Substitutions in a nanobody against a Rieske domain-containing protein from Acinetobacter

The target was a Rieske domain-containing protein from Acinetobacter, of which the sequence used here may be only one domain. Rieske domains typically hold an iron-sulfur cluster. The binder was a nanobody, a single antibody domain that contacts its target mainly through three loops, CDR1 to CDR3. Both chains are numbered sequentially from their first residue. The structures were predicted, and whether each substitution helped or hurt binding was likewise judged by computation, not by experiment.

Target sequence: MIQQWIPILPSVLLEPKEVIQAFVQDIEVVIWRSEQGRVQIWENRCPHRSVRLSLGEVHGESLICAYHGWQFSADHGQCQRIPAQPTQRVPSTLCSTTYAVAEHDGMIWFGGHSHENQSLDMPQSSSYHHYAGSVHLQGDLTDIQQVLSAWGTQIAPWQWQLTQADLDAMLWLTPIQQDQAMLHMMKHSSHSLADAFHRLQKIRDQIENKQEISYV

Starting nanobody sequence: QVQLQESGGGLVQAGGSLRLSCAASGTRLKIFNEGWYRQAPGKERELVASIVFGWLTDYADSVKGRFTISRDNAKNTVYLQMNSLKPEDTAVYYCAVSTNFNGNLESGNAYWGQGTQVTVSS

Predicted structure:
């Protein structure tokens, strides 16, 4: 099965040196940005003792595990330093599990295993660069996508262009876990943040109320 | 391990005010989604207010205009200012937080406080 690029995190929500725990397609990931601004998406598990890497800290171009201070480079997740054994050479096979990542049009994208995804098309470019908010969604993913297609035109597997007369915006859908997703909105600069976020809340309410009504 | 310390509950006369606090500790993780829930005897737990990324607020219809959720980033504390309290606001109030960027507060990925009793006398 060819894996698609999945939008996971608006770029404005990840500052340099920040570390974020997240889920995508039932995979627990750590998302972090180096001091130089490089974005990384790794399995959220330290190779040493399976401690969550999201508990760690960014130092330069590396993520430092909270448990024993093992240092993993943004360059392929390779362990570069084991503080308890500072003179010992670190085996080249000692790496965190990394995932393909792209940053495009104000969005960070998850690409899974990069060697398996080299044939995937890059995400479509858009002119919607102003983050307007995000909402959590509870519901079956297929039902969510059907409701979103009533609000706008689906232009890619995880993207809808809103075409309602009073708001010009783009929606990105992140599959998180079973019956859980997150919906992100980017708007055109001409629209107010408050109006856009209010619309996003209305879409969520319709998704969640419609699903409740459908199953009663 | 996230630990939540709730405070500010108690007995208050109708029309009065209370401010609930929920301080989070025991994690280096950024807290993205926070909320207050309440459960009255014999009723289901309901969302009262939520705050995402420290500024995207949402409220139950029954409390709009009376309650305000806010966050103090420096203290890692979320507040619920409750004004114009009514007897029907009587409930145990629970703080909930998520250290997972895209975690749902109502999922198993959220951490919950032990609850604080709010009682509004008529």
């Amino acid at each position: 099965m060819i894996q698609q690029w999945i939008p996971i995190l608006p770029s404005v929500l990840l500052e340099p040196k920040e570390v974020i725990q997240a889920f995508v397609q039932d995979i627990e990931v750590v998302i972090w940005r180096s001091e130089q601004g490089r974005v990384q998406i790794w399995e959220n598990r330290c190779p040493h003792r399976s401690v969550r890497l999201s508990l760690g800290e960014v130092h330069g171009e590396s993520l430092i595990c909270a448990y024993h201070g093992w240092q993993f480079s943004a360059d392929h997740g390779q362990c570069q330093r084991i503080p308890a054994q500072p003179t010992q050479r670190v085996p080249s096979t000692l790496c965190s599990t990394t995932y393909a990542v792209a940053e495009h049009d104000g969005m960070i994208w998850f690409g899974g295993h990069s060697h398996e995804n080299q044939s995937l098309d890059m995400p479509q470019s858009s002119s919607y660069h102003h983050y307007a908010g995000s909402v959590h969604l509870q519901g079956d993913l297929t039902d969510i996508q059907q409701v979103l297609s009533a609000w706008g035109t689906q232009i890619a597997p995880w993207q809808w262009q809103l075409t309602q007369a009073d708001l010009d915006a783009m929606l990105w859908l992140t599959p998180i876990q079973q019956d859980q997703a997150m919906l992100h909105m980017m708007k055109h600069s001409s629209h107010s943040l408050a109006d856009a976020f209010h619309r996003l809340q209305k879409i969520r309410d319709q998704i969640e109320n419609k699903q409740e009504i459908s199953y009663v | 391990q996230v630990q939540l310390q709730e405070s500010g509950g108690g007995l208050v006369q109708a029309g009065g005010s209370l401010r609930l606090s929920c301080a989070a500790s025991g994690t280096r993780l950024k807290i993205f989604n926070e909320g207050w829930y309440r459960q009255a005897p014999g009723k289901e737990r309901e969302l009262v207010a939520s705050i995402v990324f420290g500024w995207l607020t949402d409220y139950a219809d029954s409390v709009k205009g009376r309650f305000t959720i806010s966050r103090d980033n420096a203290k890692n504390t979320v507040y619920l200012q409750m004004n114009s309290l009514k007897p029907e606001d009587t409930a145990v109030y629970y703080c909930a937080v998520s250290t997972n960027f895209n975690g749902n507060l109502e999922s198993g990925n959220a951490y919950w406080g032990q609850g604080t009793q709010v009682t509004v006398s008529s």

The modelled site on the target combined a nonpolar patch with a polar, charged rim. Strand residues I8, L9, P10, I20, A22 and F23 lay near L13, M182 and H184, while helix residues F197, L200, Q201 and R204 formed another part of the surface. E18 and E57 offered negative charge, and R204 positive charge. In the starting design, the binder's F101 in CDR3 sat on the nonpolar patch, L56 in CDR2 met the target's F197, and R28, K30 and D58 formed salt bridges with the target's E57, E18 and R204. Each candidate below was compared with the parent sequence, meaning the best design up to that point.

1. The first candidate carried three substitutions: F to Y at position 53, D to N at position 58 (both CDR2) and N to V at position 104 (CDR3). It was far less likely to bind than the parent sequence, by the model, and was set aside. In the parent, F53 packed against the target's L13 and S134, D58 paired with R204, and N104 made only slight contact with H136, Q138 and Q180. The candidate was not placed reliably, so its new contacts could not be read. Losing the negative charge opposite R204 may have contributed, but the three changes could not be separated.

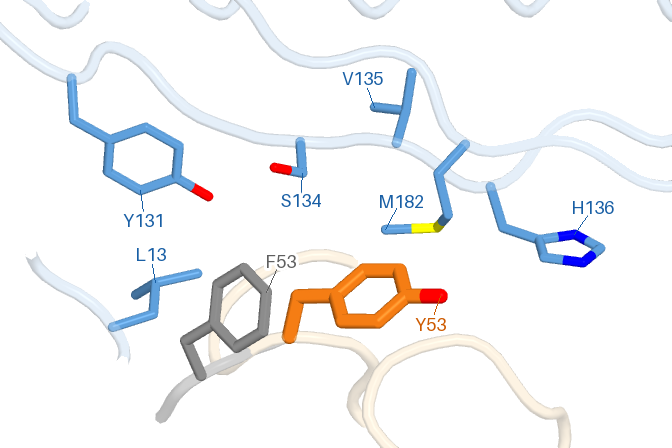
Close-up of F53Y, with the old side chain in gray, the new one in orange and target residues L13, Y131, S134, V135, H136 and M182 in blue. Each close-up shows one of several predicted models, with close polar atoms joined by dashes; some don't hold up in repeat predictions, and the text doesn't count them.

2. The next candidate combined F to L at position 53 with N to R at position 100, in CDR3. The model scored it level with the parent sequence, which was therefore kept. L53 still packed against the target's S134 but no longer against L13. R100 kept N100's contacts with the target's Q21 and F23 and added a hydrogen bond to Q177. The new polar contact may have offset the smaller nonpolar one.

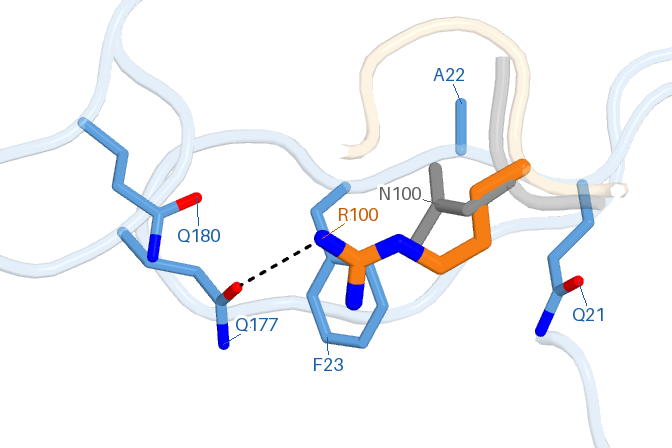
Close-up of N100R with target residues Q21, A22, F23, Q177 and Q180.

3. A single substitution followed, V to I at position 52 in CDR2. This candidate was more likely to bind, by the model, and became the new parent sequence. V52 had no lasting contact with the target, whereas I52 lightly touched S134, H136 and M182. Its neighbor F53 gave up its contact with S134. Isoleucine is larger than valine and equally nonpolar, which probably let it reach a surface that valine had missed.

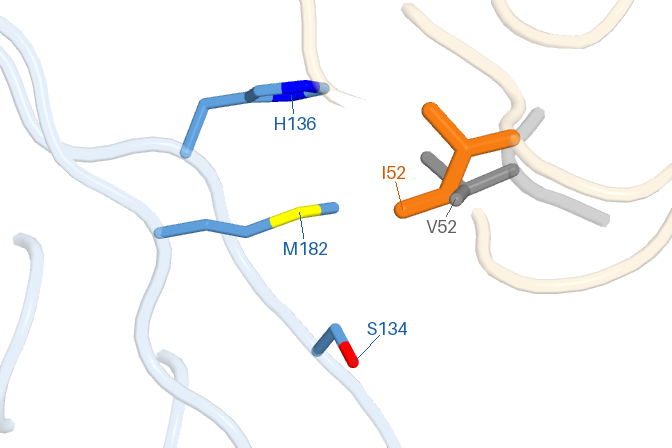
Close-up of V52I with target residues S134, H136 and M182.

4. Three substitutions were then made together: L to F at position 56, N to S at position 100 and F to W at position 101. The candidate scored above the parent sequence and replaced it. F56 kept L56's contacts with the target's G133 and F197 and added Y131, A132 and L193. S100 held on to Q21 but lost F23. W101 still covered L9, L13 and A22, left I20, reached P10, S134, M182 and H184, and formed a side-chain hydrogen bond to the backbone of I8. Larger aromatic side chains plausibly suited this broad nonpolar surface, though no single change could be credited. One possible cost was D61 of the binder, now near the like-charged E212 of the target.

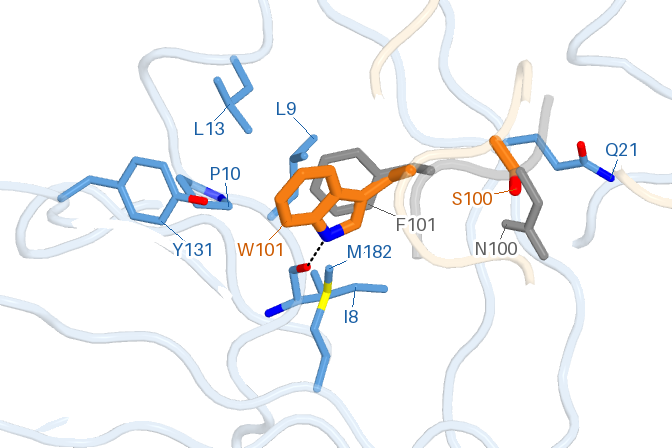
Close-up of F101W and N100S with target residues I8, L9, P10, L13, Q21, Y131 and M182.

5. The substitution D to N at position 58 was next tried alone. It made the candidate less likely to bind, by the model, and the parent sequence stood. D58 had formed a salt bridge with the target's R204 and a hydrogen bond to Q201; N58 kept only a hydrogen bond to R204. Asparagine is close to aspartate in size but uncharged, so the lost charge pairing is the likeliest reason. Contacts of F32 with L13, and of F56 with Y131 and A132, also disappeared.

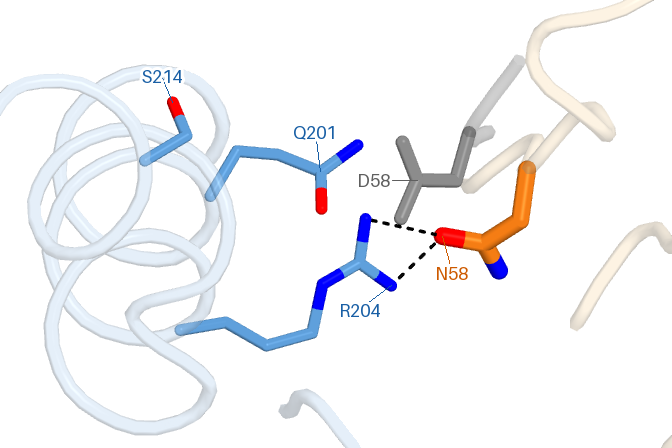
Close-up of D58N with target residues Q201, R204 and S214.

6. This candidate carried L to K at position 29 (CDR1), with G to A at position 103 and S to D at position 107 (both CDR3). Its score matched that of the parent sequence, which was retained. K29 formed hydrogen bonds to the backbone of the target's S54 and G56 and packed on L55, where L29 had made only light contact. A103 packed on F23, and D107 grazed Q177 and Q180. Against these gains, R28 lost its hydrogen bond to the backbone of L55, and F56 lost Y131 and A132. Gains and losses may simply have balanced.

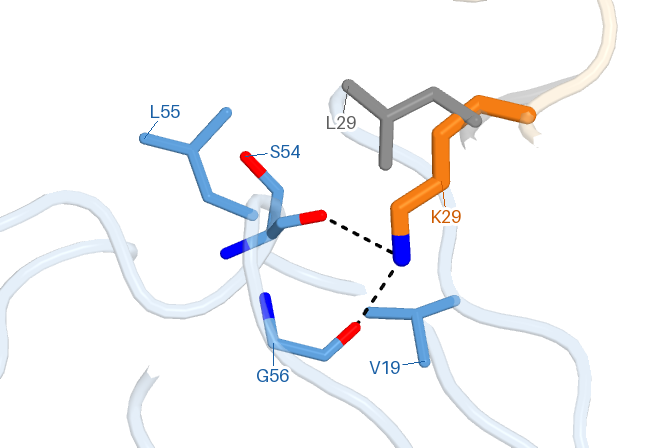
Close-up of L29K with target residues V19, S54, L55 and G56.

7. Position 52 was revisited with a single substitution, I to T. The candidate scored below the parent sequence and was not carried forward. The light contacts of I52 with the target's S134 and M182 vanished, and T52 made no lasting ones. F32 and F56 lost contacts as well. Threonine is smaller and more polar than isoleucine, which probably made it a poorer match for this spot.

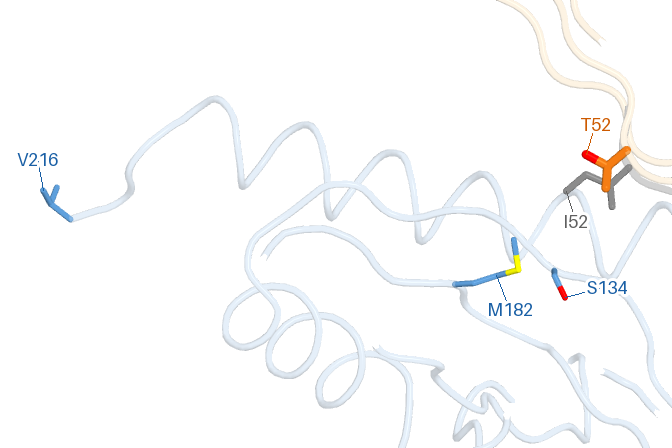
Close-up of I52T with target residues S134, M182 and V216.

8. In CDR1, R was changed to S at position 28, with nothing else altered. By the model, the candidate was far less likely to bind, and the parent sequence remained in place. R28 had formed a salt bridge with the target's E57 and a hydrogen bond to the backbone of L55. The model found no reliable placement for the serine version, so its contacts were unknown. Serine is short and uncharged, and so could not have replaced the salt bridge.

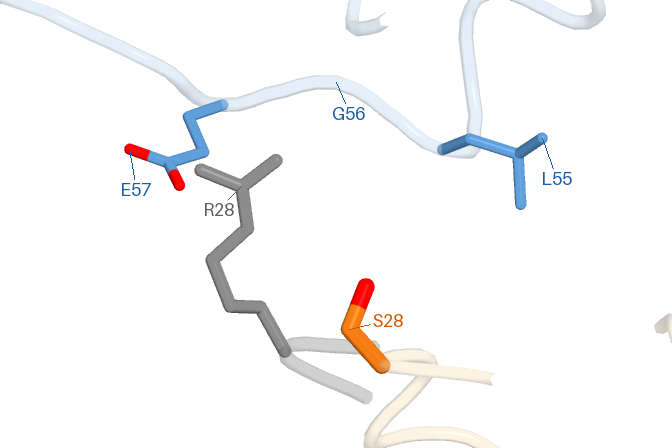
Close-up of R28S with target residues L55, G56 and E57.

9. Another triple candidate joined D to N at position 58, W to F at position 101 and E to D at position 106, in CDR3. It fell far below the parent sequence and was dropped. N58 only brushed the target's Q201 and R204. F101 kept L9, P10, L13, M182 and H184 but lost A22, S134 and the hydrogen bond to the backbone of I8. Position 106 had no lasting contact before or after. The lost charge at position 58, already unfavorable alone, probably contributed; the shares of the other two changes remained unknown.

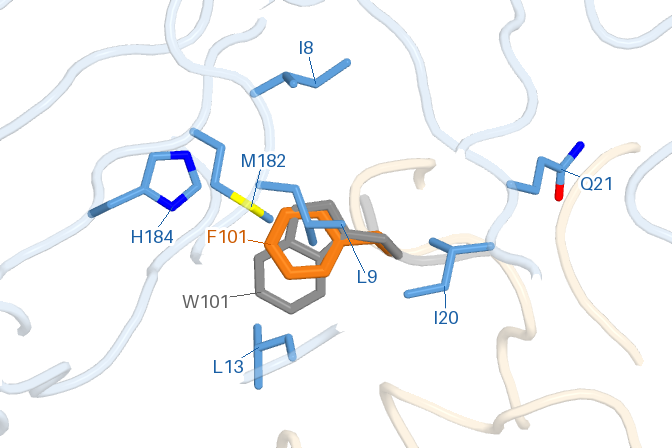
Close-up of W101F with target residues I8, L9, L13, I20, Q21, M182 and H184.

10. Here S became F at position 50 in CDR2, and W became V at position 101. The candidate was much less likely to bind than the parent sequence, by the model, and was rejected. V101 packed only on the target's L9, I20 and A22, although its backbone hydrogen bonds to Q21 survived. F50 did little more than touch R204, and the whole binder shifted on the target. Valine is far smaller than tryptophan and not aromatic, so it probably left much of the nonpolar patch uncovered, but the effect of F50 was not isolated.

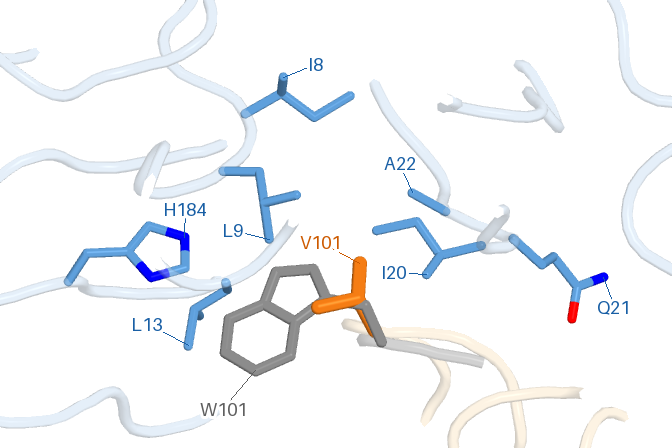
Close-up of W101V with target residues I8, L9, L13, I20, Q21, A22 and H184.

11. Two substitutions were paired: L to K at position 29 and W to G at position 55, in CDR2. The candidate was more likely to bind, by the model, and became the parent sequence. K29 formed a hydrogen bond to the backbone of the target's S54. W55 had packed on L193, whereas G55 barely met F197. The binder also moved: F56 left Y131 and gained S134, V135 and L200, while R28 lost its hydrogen bond to the backbone of L55. Removing the bulky tryptophan may have allowed this shift, but the pair was not tested apart.

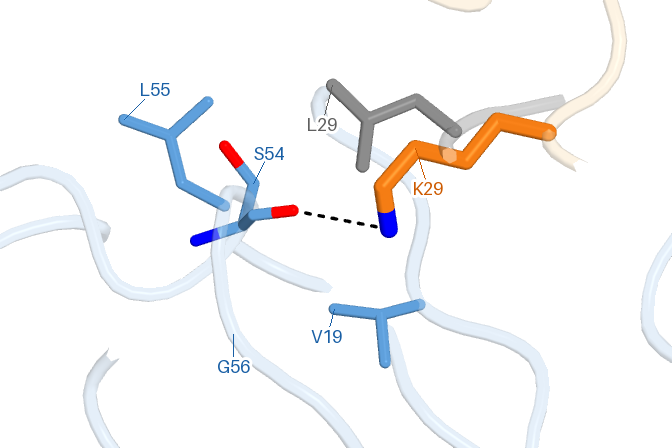
Close-up of L29K with target residues V19, S54, L55 and G56.

12. The following candidate had F to L at position 53 and N to D at position 102, in CDR3. It was less likely to bind than the parent sequence, by the model, and went no further. L53 kept the contact with the target's L13. N102 had packed on A22, I176 and M182, with a hydrogen bond to the backbone of F23; D102 packed only on F23. D58 regained its salt bridge with R204, yet the score still fell. A charged aspartate probably suited the nonpolar surroundings of position 102 less well than neutral asparagine.

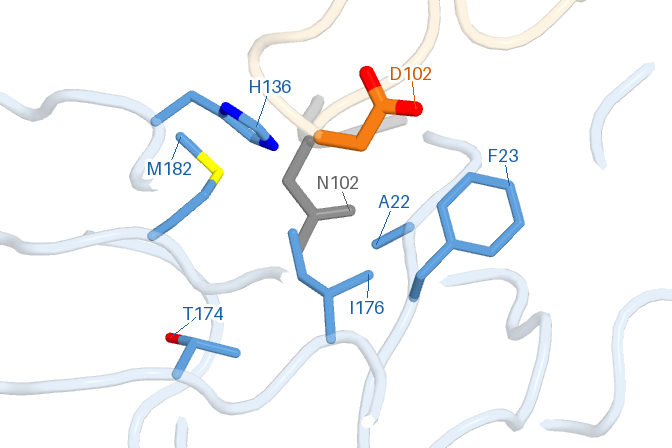
Close-up of N102D with target residues A22, F23, H136, T174, I176 and M182.

13. D to N at position 58 and W to F at position 101 were then combined without a third change. This time the candidate scored about the same as the parent sequence, which was kept. Since the shift in placement, D58 had made no lasting contact, and neither did N58, so there was probably little charge pairing to lose. F101 again lost A22, S134 and the hydrogen bond to the backbone of the target's I8, but kept most of its nonpolar contacts and its backbone hydrogen bonds to Q21.

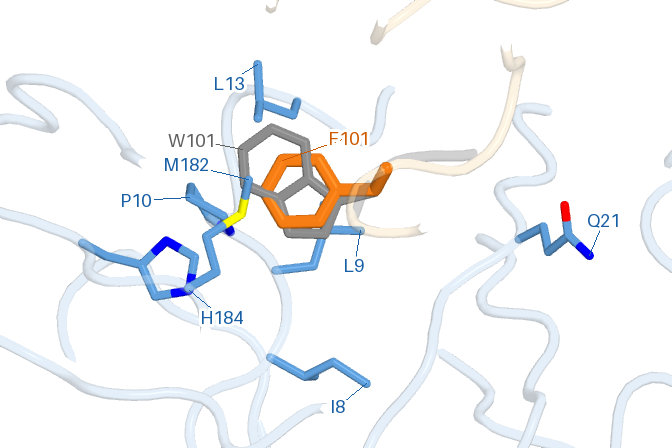
Close-up of W101F with target residues I8, L9, P10, L13, Q21, M182 and H184.

14. F to M at position 32, in CDR1, was joined with N to V at position 109, in CDR3. The candidate scored below the parent sequence and was discarded. The edited positions did not explain this: M32 still packed on the target's I20, and V109 kept its backbone hydrogen bond to Q21 while adding contact with L55. Elsewhere, K29 lost its hydrogen bond to the backbone of S54, and S100 lost its own to the backbone of Q21. These losses may have mattered, but the cause stayed uncertain.

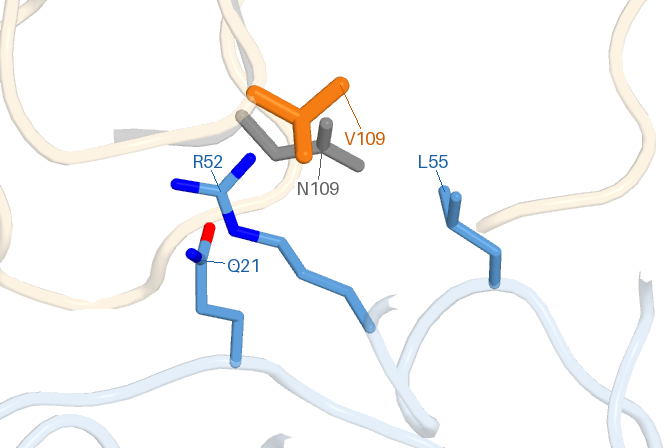
Close-up of N109V with target residues Q21, R52 and L55.

15. The last candidate carried F to L at position 56, with S to R at position 107 and G to E at position 108, both in CDR3. By the model it was less likely to bind, so the parent sequence was unchanged. L56 kept the target's V135, F197 and Q201 but lost S134 and L200. R107 gave up slight contacts with F23 and R52, while E108 packed on F23. Leucine's smaller, non-aromatic side chain probably covered less of the surface, though the other two changes may have contributed.

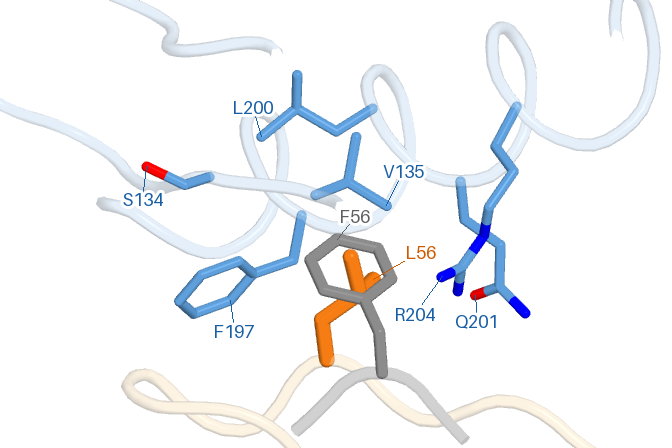
Close-up of F56L with target residues S134, V135, F197, L200, Q201 and R204.

The best design was therefore the candidate with K29 and G55, which also carried I52, F56, S100 and W101 from earlier steps. By the model, it was far more likely to bind than the starting design, and its interface was predicted with confidence.

Final nanobody sequence: QVQLQESGGGLVQAGGSLRLSCAASGTRKKIFNEGWYRQAPGKERELVASIIFGGFTDYADSVKGRFTISRDNAKNTVYLQMNSLKPEDTAVYYCAVSTSWNGNLESGNAYWGQGTQVTVSS

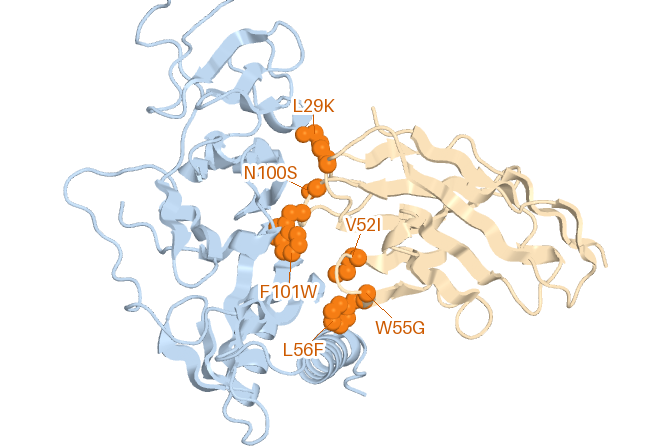
The whole final complex, with the target in pale blue, the binder in pale orange and the side chains that differ from the start as orange spheres.

What this target wants from a binder

The predictions favored a large aromatic side chain at position 101, over the target's L9, P10, L13, M182 and H184. Tryptophan was in the best design, and phenylalanine matched it in one later pairing; valine appeared only in a candidate that scored far lower. At position 56, phenylalanine was favored over leucine against F197 and its neighbors, although both comparisons included other changes. Position 52 gave the clearest lesson: isoleucine scored above both valine and threonine when each was compared alone.

Charge mattered at the rim, but depended on placement. Arginine at position 28 was strongly favored over serine, and aspartate at position 58 over asparagine, in single substitutions made before the binder shifted. Afterwards, D58 no longer held R204 steadily, and its replacement alongside W101F cost nothing clear. Lysine at position 29 could reach the backbone of S54, while K30 paired with E18 and was never varied.

Neutral asparagine at position 102 appeared preferable to aspartate, and a nonpolar residue at position 53 remained a reasonable choice, with leucine's effect unresolved. The predictions advised against shrinking the aromatic residue at position 101 to valine, placing a polar residue at position 52, or removing charges that have a partner on the target.